# Reviewing minibinder mutations against a SiaC family phosphoprotein

The target was a SiaC family regulatory phosphoprotein domain-containing protein from the Bacteroidota/Chlorobiota group. Its binding site was largely helical, with exposed hydrophobic side chains bordered by polar and charged ones. Structures and binding outcomes alike were computed, and nothing was measured.

Target sequence: MIIKKTSGSPYVKLSAEECCFEIKGNSFSNIINEIYEKILTWIDEEMPKIDCAIDCIFKFNVSNSVTYKNILIMMTKFVKLKEQGQKINIIWYYNKDEEDSLAIGEDIEELFNLPVQFIEFE

Starting binder, 73 residues: SMEEMVEEMIKSMKEMFSLGFKGKIPNIFLEELEKFLEEVKNGNEDEKYLEEFKDVFEIIKKKYEEYLKEKSQ

Predicted structure:
């Protein structure tokens, strides 16, 4: 599944065959709920079929509380998959220009007990 | 009712905060719960969305219970 980015919605690439999970860009427009609904459905239906370790990449420029609410729901699903034996790593890119960007990733790591790698970007 | 279930989650989140449990993610979650409550009051009752919120709430609640257990030691 590939969703092209817009000025207010992220690029998404999800592939069980390629062991690829990537969400990046801006995430604040009115359509992001529909985008995240598709991502959540893919996690439920396709991600359990993955046999490989998967690095789930999150790289947001401008985001909002709706985006982070959907990220929390994703994390609950990752916890369940990890309990079933899936090897899931979170790659969390944080933006110097977004004051809360790192702190949110740190809270996710603490709350969900998932392995998180932090990468700074500009 | 769905409204009552969402109100109880909000009440629980606020009680956790009053007892010293805090963080950016718990605050964001409370904000989204309050928005969902308004949708429910307007007749927009989404059962799938409720279950998703309950799943997040249970993770936060478990972390809070760990926080209390450590504090009591």
């Amino acid at each position: 599944m590939i969703i092209k980015k817009t000025s207010g919605s992220p690029y998404v690439k999800l592939s069980a065959e390629e062991c690829c999970f990537e969400i990046k860009g801006n995430s604040f427009s009115n359509i992001i709920n529909e985008i995240y609904e598709k991502i959540l459905t893919w996690i439920d239906e396709e991600m359990p079929k993955i046999d490989c370790a998967i690095d789930c990449i999150f790289k947001f420029n401008v985001s909002n509380s709706v985006t982070y609410k959907n990220i929390l729901i994703m994390m609950t699903k990752f916890v369940k998959l990890k309990e079933q034996g899936q090897k899931i790593n979170i790659i969390w890119y944080y933006n110097k220009d977004e004051e809360d960007s790192l702190a949110i990733g740190e809270d996710i790591e603490e709350l969900f007990n998932l392995p998180v790698q932090f990468i700074e970007f500009e | 009712s769905m409204e009552e279930m969402v109100e109880e989650m909000i009440k629980s989140m606020k009680e956790m905060f009053s007892l010293g449990f805090k963080g950016k993610i718990p605050n964001i979650f409370l904000e989204e719960l309050e928005k969902f409550l308004e949708e429910v009051k307007n007749g927009n009752e989404d059962e799938k969305y409720l279950e998703e919120f309950k799943d997040v709430f249970e993770i936060i609640k478990k972390k809070y219970e760990e926080y209390l257990k450590e504090k009591s030691q």

The binder's second helix lay across target S65, Y68, K69 and L72 and the stretch from D100 to L111. Its third helix covered target K69, I73, T76, K80 and E110 to F112. A script chose the mutations, all in the binder. Each design was built on and compared with the template, meaning the best design up to that point.

## 1. I25F

After I25F, the binder was expected to bind far more loosely. Binder I25, in the second helix, had sat among target L72, I104, D107, I108 and L111, with a backbone hydrogen bond to D107. Phenylalanine kept all of these and added target Y68 and I71, while binder E32 lost target V66. The extra contacts do not explain the loss, though a rigid ring may have fitted the pocket less comfortably than isoleucine.

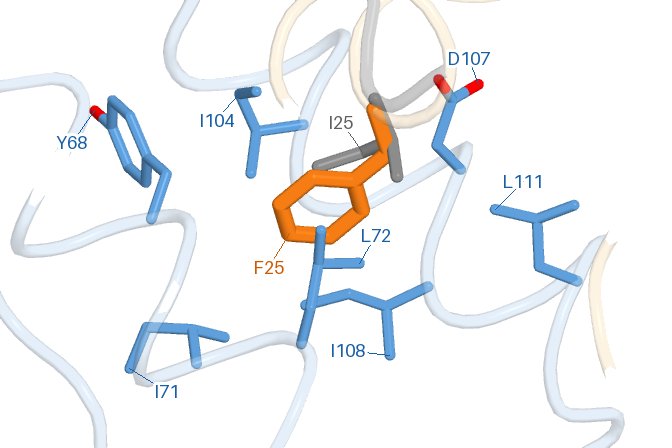
I25F among target Y68, I71, L72, I104, D107, I108 and L111, with the old side chain gray, the new one orange and target residues blue. Here and below, any dashes link polar atoms that lie close in one sampled model; the description keeps to bonds found in a majority of the models.

## 2. I28M

I28M weakened predicted binding. One turn along from position 25, binder I28 had rested against target S65, Y68 and I104. Methionine held the last two but lost S65. Both side chains are hydrophobic, so the difference probably lay in shape: branched isoleucine offers bulk near the backbone, whereas methionine is slender and flexible.

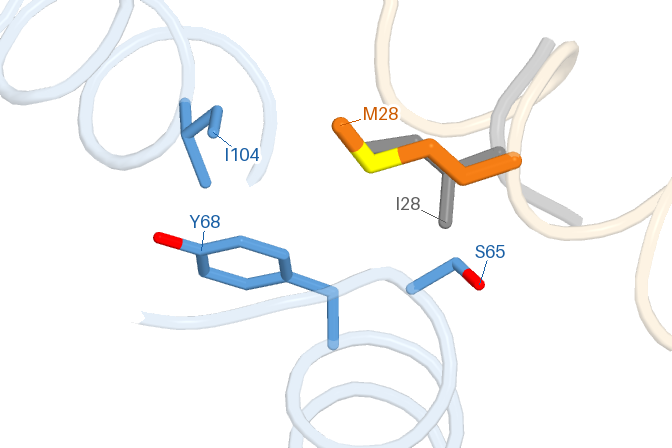
I28M beside target S65, Y68 and I104.

## 3. K35P+F53V

Predicted binding strength for K35P+F53V seemed level with the template. Binder K35 had hydrogen-bonded to target S65, and F53 had leaned on target K69 from the third helix. Neither replacement kept a steady contact, and binder I25 lost several of its own. New contacts from binder Y49 to target I73 and binder E52 to target K77 may have compensated. The template was retained.

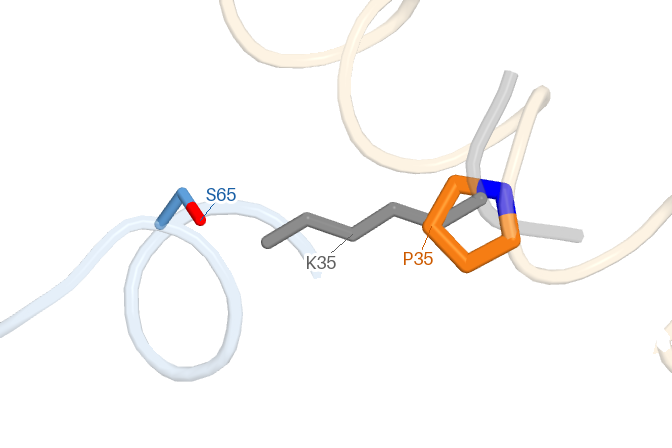
K35P near target S65.

## 4. I25Y+E32D

With I25Y+E32D, the modelled binder may well have bound much less avidly. The pair put a polar-tipped ring in the hydrophobic pocket and shortened binder E32, which had hydrogen-bonded to target S65 and lain against V66 and K69. No reliable binding arrangement emerged, so new contacts could not be read, and this design alone could not divide the blame.

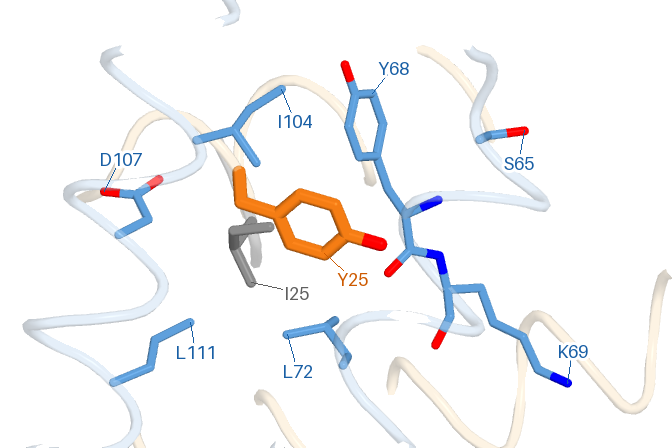
I25Y with target S65, Y68, K69, L72, I104, D107 and L111.

## 5. V56L

As I read the prediction, V56L was a large loss for binding. Binder V56, in the third helix, had nestled against target L72, I73 and T76. Leucine reached target F112 but gave up I73. Elsewhere, binder I25, F29 and D55 lost target I104, L72 and T76, respectively. The longer side chain may have wedged the surfaces apart where valine let them close.

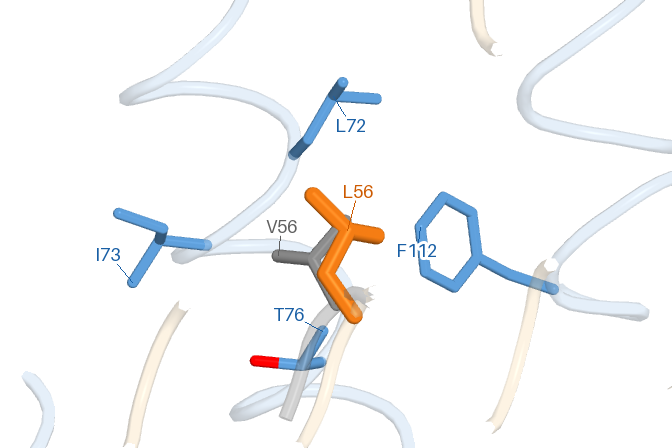
V56L among target L72, I73, T76 and F112.

## 6. E32D

After E32D alone, the binder was predicted to bind far more loosely. Aspartate still touched target K69 but lost the hydrogen bond to S65 and the packing against S65 and V66. Binder I28 also came away from target S65, and binder I25 from target I104. The charge was unchanged, which suggested that glutamate's extra methylene supplied necessary reach.

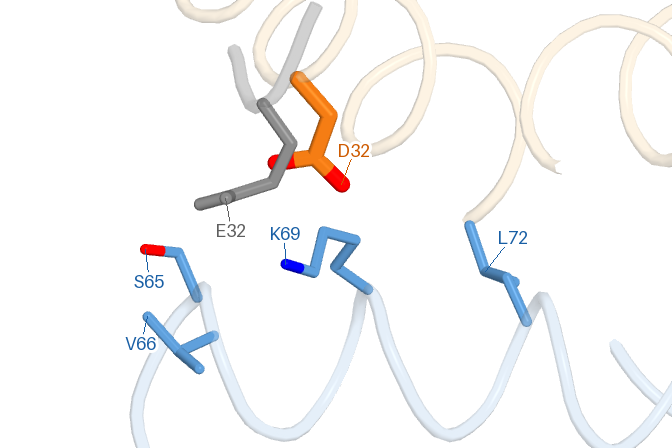
E32D near target S65, V66, K69 and L72.

## 7. K24Y+I28V

K24Y+I28V lowered the expected affinity. Binder K24, in the second helix, had formed a salt bridge with target D100 and touched A103. Tyrosine replaced the bridge with a hydrogen bond, traded A103 for I104 and kept the backbone bond to target D107. The smaller V28 retained target S65 but lost Y68 and I104. Either the missing charge pair or the thinner packing could have been responsible.

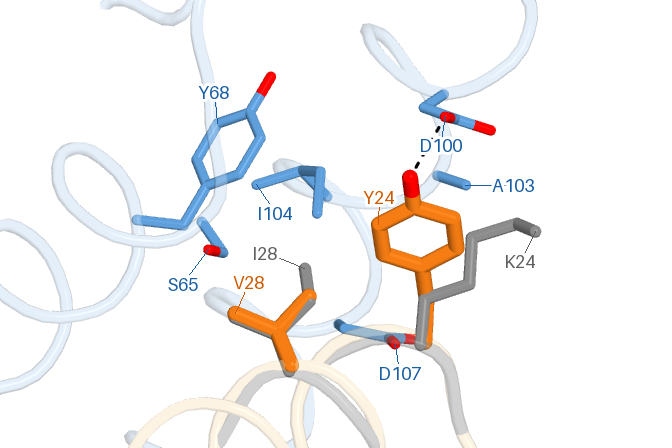
K24Y+I28V with target S65, Y68, D100, A103, I104 and D107.

## 8. I25H+E32T

Computed binding strength for I25H+E32T was far lower than for the template. The binder shifted, leaving H25 outside the pocket and touching only target E106. T32 lost the hydrogen bond to target S65 and lay against Y68, K69 and L72. Binder F29 moved onto target I104, D107 and I108, and binder K24 lost its salt bridge. Polar histidine probably suited the pocket poorly, although the shorter residue at 32 may also have contributed.

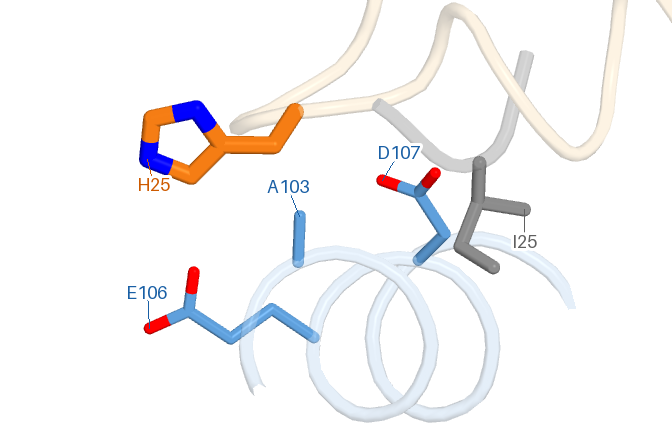
I25H near target A103, E106 and D107, with the old binder overlaid on the new pose.

## 9. I25R+E32H

With I25R+E32H, the prediction was for much less avid binding. R25 touched only target D107, abandoning the hydrophobic contacts, and binder K24 again lost target D100 and A103. H32 preserved glutamate's contacts and added a hydrogen bond to the backbone of target S65. Since burying a charge is costly, arginine was the likelier cause, though neither mutation was tested alone.

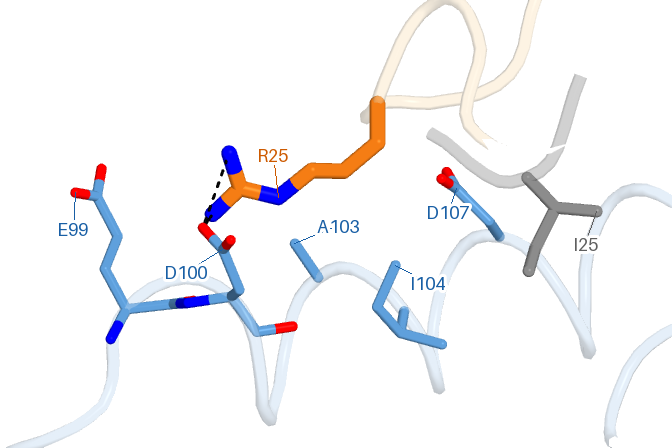
I25R near target E99, D100, A103, I104 and D107, with the old binder overlaid on the new pose.

## 10. I25S

In the model, I25S was a major loss for binding. Serine made no lasting contact with the target, and the binder changed position. Binder F29 moved onto target D107 and I108, while binder K24 lost both its salt bridge to target D100 and its backbone bond to D107. A small polar residue apparently could not fill the pocket and hold this end of the helix in place.

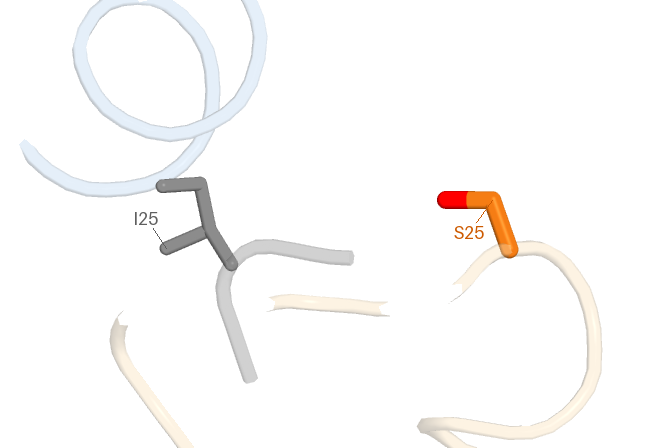
I25S with the old binder overlaid on the new pose and no target residue close enough to draw.

## 11. G23S+E52R

After G23S+E52R, the binder was predicted to bind tighter. Binder G23, in the loop before the second helix, had only grazed target D107, and serine now hydrogen-bonded to it. In the third helix, R52 kept glutamate's contact with target I73 and added a salt bridge to E37. Binder K48 also paired with target E37. Both mutations gave an acidic target residue a complementary partner, so neither could take sole credit. This design became the template.

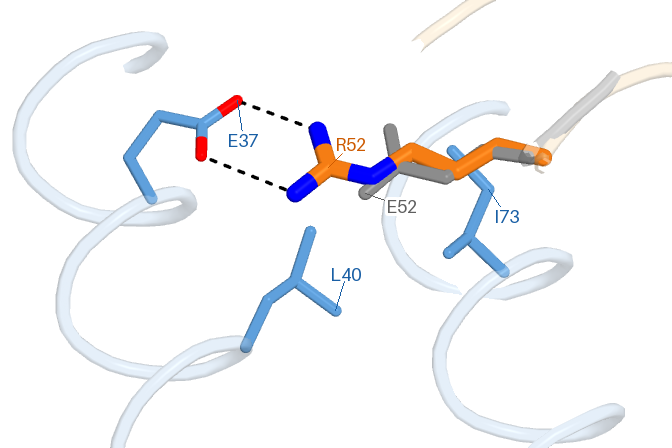
E52R beside target E37, L40 and I73.

## 12. I25Y

I25Y on the new template weakened predicted binding. Tyrosine stayed against target L72, I104, D107 and I108 and kept the backbone hydrogen bond, while gaining Y68 and losing L111. As with phenylalanine, an aromatic ring entered the pocket without matching isoleucine, suggesting that shape mattered alongside hydrophobicity.

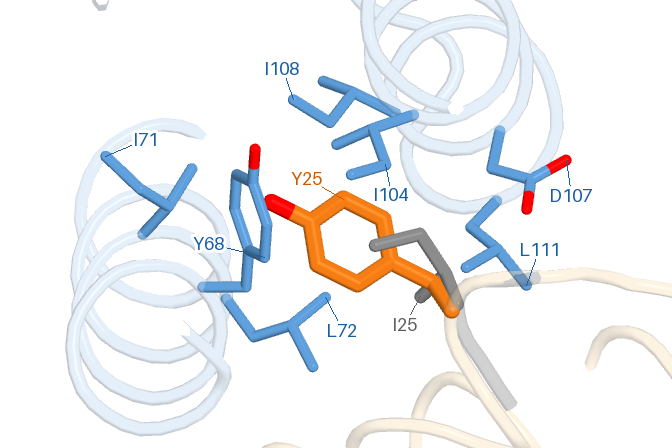
I25Y among target Y68, I71, L72, I104, D107, I108 and L111.

## 13. R52M

Binding strength for R52M seemed lower than for the template in the prediction. Methionine kept target I73 and added L40, but could not form the salt bridge to E37. Binder Y49 also lost its packing on target K69. With S23 unchanged, the result supported a contribution from arginine itself, probably through a charge pair that extra hydrophobic contact could not replace.

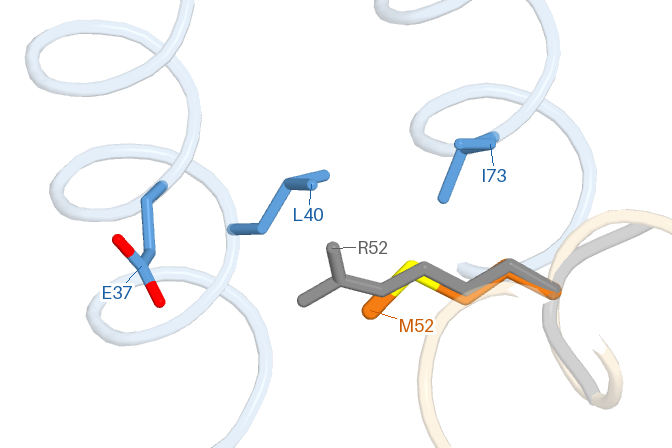
R52M beside target E37, L40 and I73.

## 14. E32Q+Y49E

With E32Q+Y49E, the modelled binder may well have bound just as before. Q32 kept the hydrogen bond to target S65 and the packing on S65, V66 and K69. Binder Y49, in the third helix, had hydrogen-bonded to target E37 and touched K69 and I73. Glutamate exchanged these for a salt bridge to K69. Binder E31 also replaced K35 as a partner for target S65. Length appeared to matter more than charge at position 32, although E49 could have offset the lost charge. The template stood.

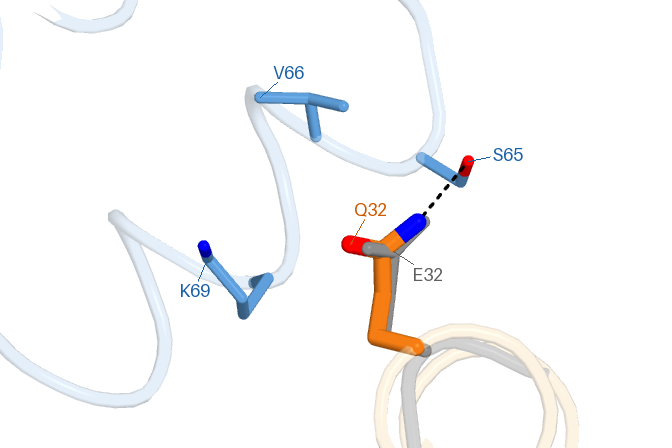
E32Q beside target S65, V66 and K69.

## 15. Y49E+E70K

On the computed evidence, Y49E+E70K made no real difference to binding. E49 again traded tyrosine's contacts for a salt bridge to target K69, apparently an even exchange. Binder position 70, late in the third helix, had no persistent target contact before or after. Binder R52 came close to the like-charged target K77. Neither mutation was carried forward.

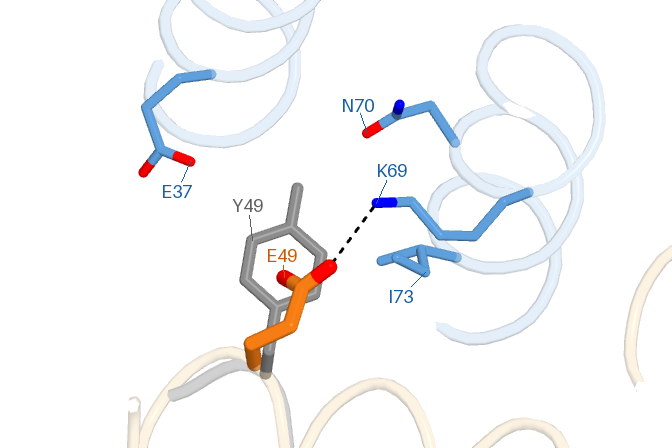
Y49E near target E37, K69, N70 and I73.

## 16. P26L

After P26L, the binder was expected to bind tighter. Binder P26, early in the second helix, had brushed target D107 and L111, and leucine only brushed L111. The hydrogen bonds from binder S23 to target D107 and binder Y49 to target E37 disappeared. The contacts therefore did not explain the gain, though replacing proline may have eased the backbone beside I25. This design became the template.

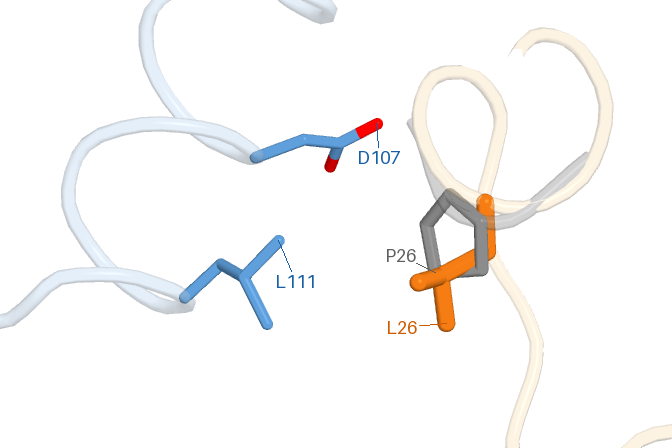
P26L near target D107 and L111.

## 17. L26I+E32D

L26I+E32D reduced predicted binding. I26 lost leucine's light contact with target L111. Binder E32 had by now formed a salt bridge with target K69. Aspartate kept only packing there and lost S65 and V66, while binder Y49 regained its hydrogen bond to target E37. The earlier result for E32D alone made insufficient reach a plausible cause, but a cost from L26I could not be excluded. The template was kept.

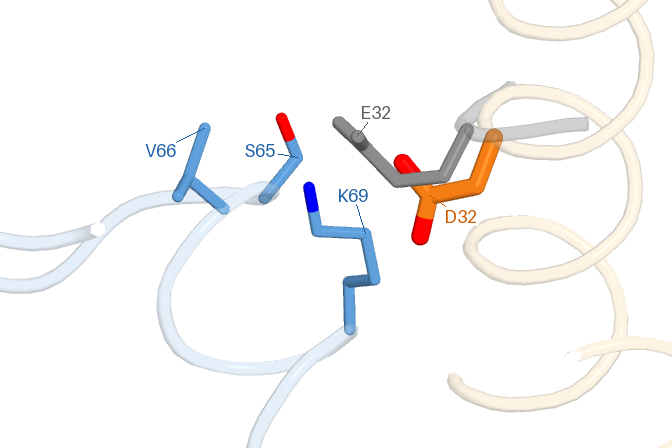
E32D near target S65, V66 and K69.

## The resulting binder

The best was design 16, which carried G23S+P26L+E52R. Its interface was modelled with confidence, and it was predicted to bind far better than the starting design.

Final sequence: SMEEMVEEMIKSMKEMFSLGFKSKILNIFLEELEKFLEEVKNGNEDEKYLERFKDVFEIIKKKYEEYLKEKSQ

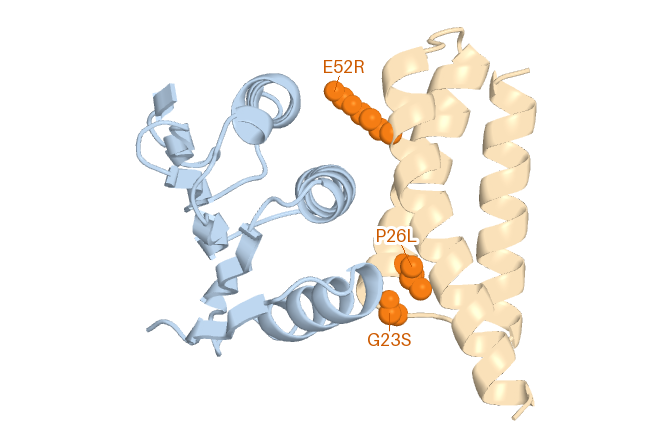
The final complex, with the target pale blue, the binder pale orange and side chains that differ from the start as orange spheres.

## What the target asked of a binder

The predictions favored branched hydrophobic side chains of the right size at the center: binder I25 against target Y68, L72 and I108, binder I28 against target S65 and Y68, and binder V56 against target L72, I73 and T76. Position 32 appeared to need a polar side chain long enough to reach target S65, with glutamate serving and glutamine tolerated alongside Y49E.

At the rim, the models favored arginine at binder position 52, facing target E37. Binder K24 paired with target D100, binder D55 with target K80, and binder K63 reached target E110 and N113, though none was tested alone. Leucine was preferred to proline at binder position 26, while positions 35, 49 and 53 tolerated the combinations tried. The predictions argued against aromatic, small polar or charged residues at binder position 25, methionine at 28 or 52, aspartate at 32 and leucine at 56.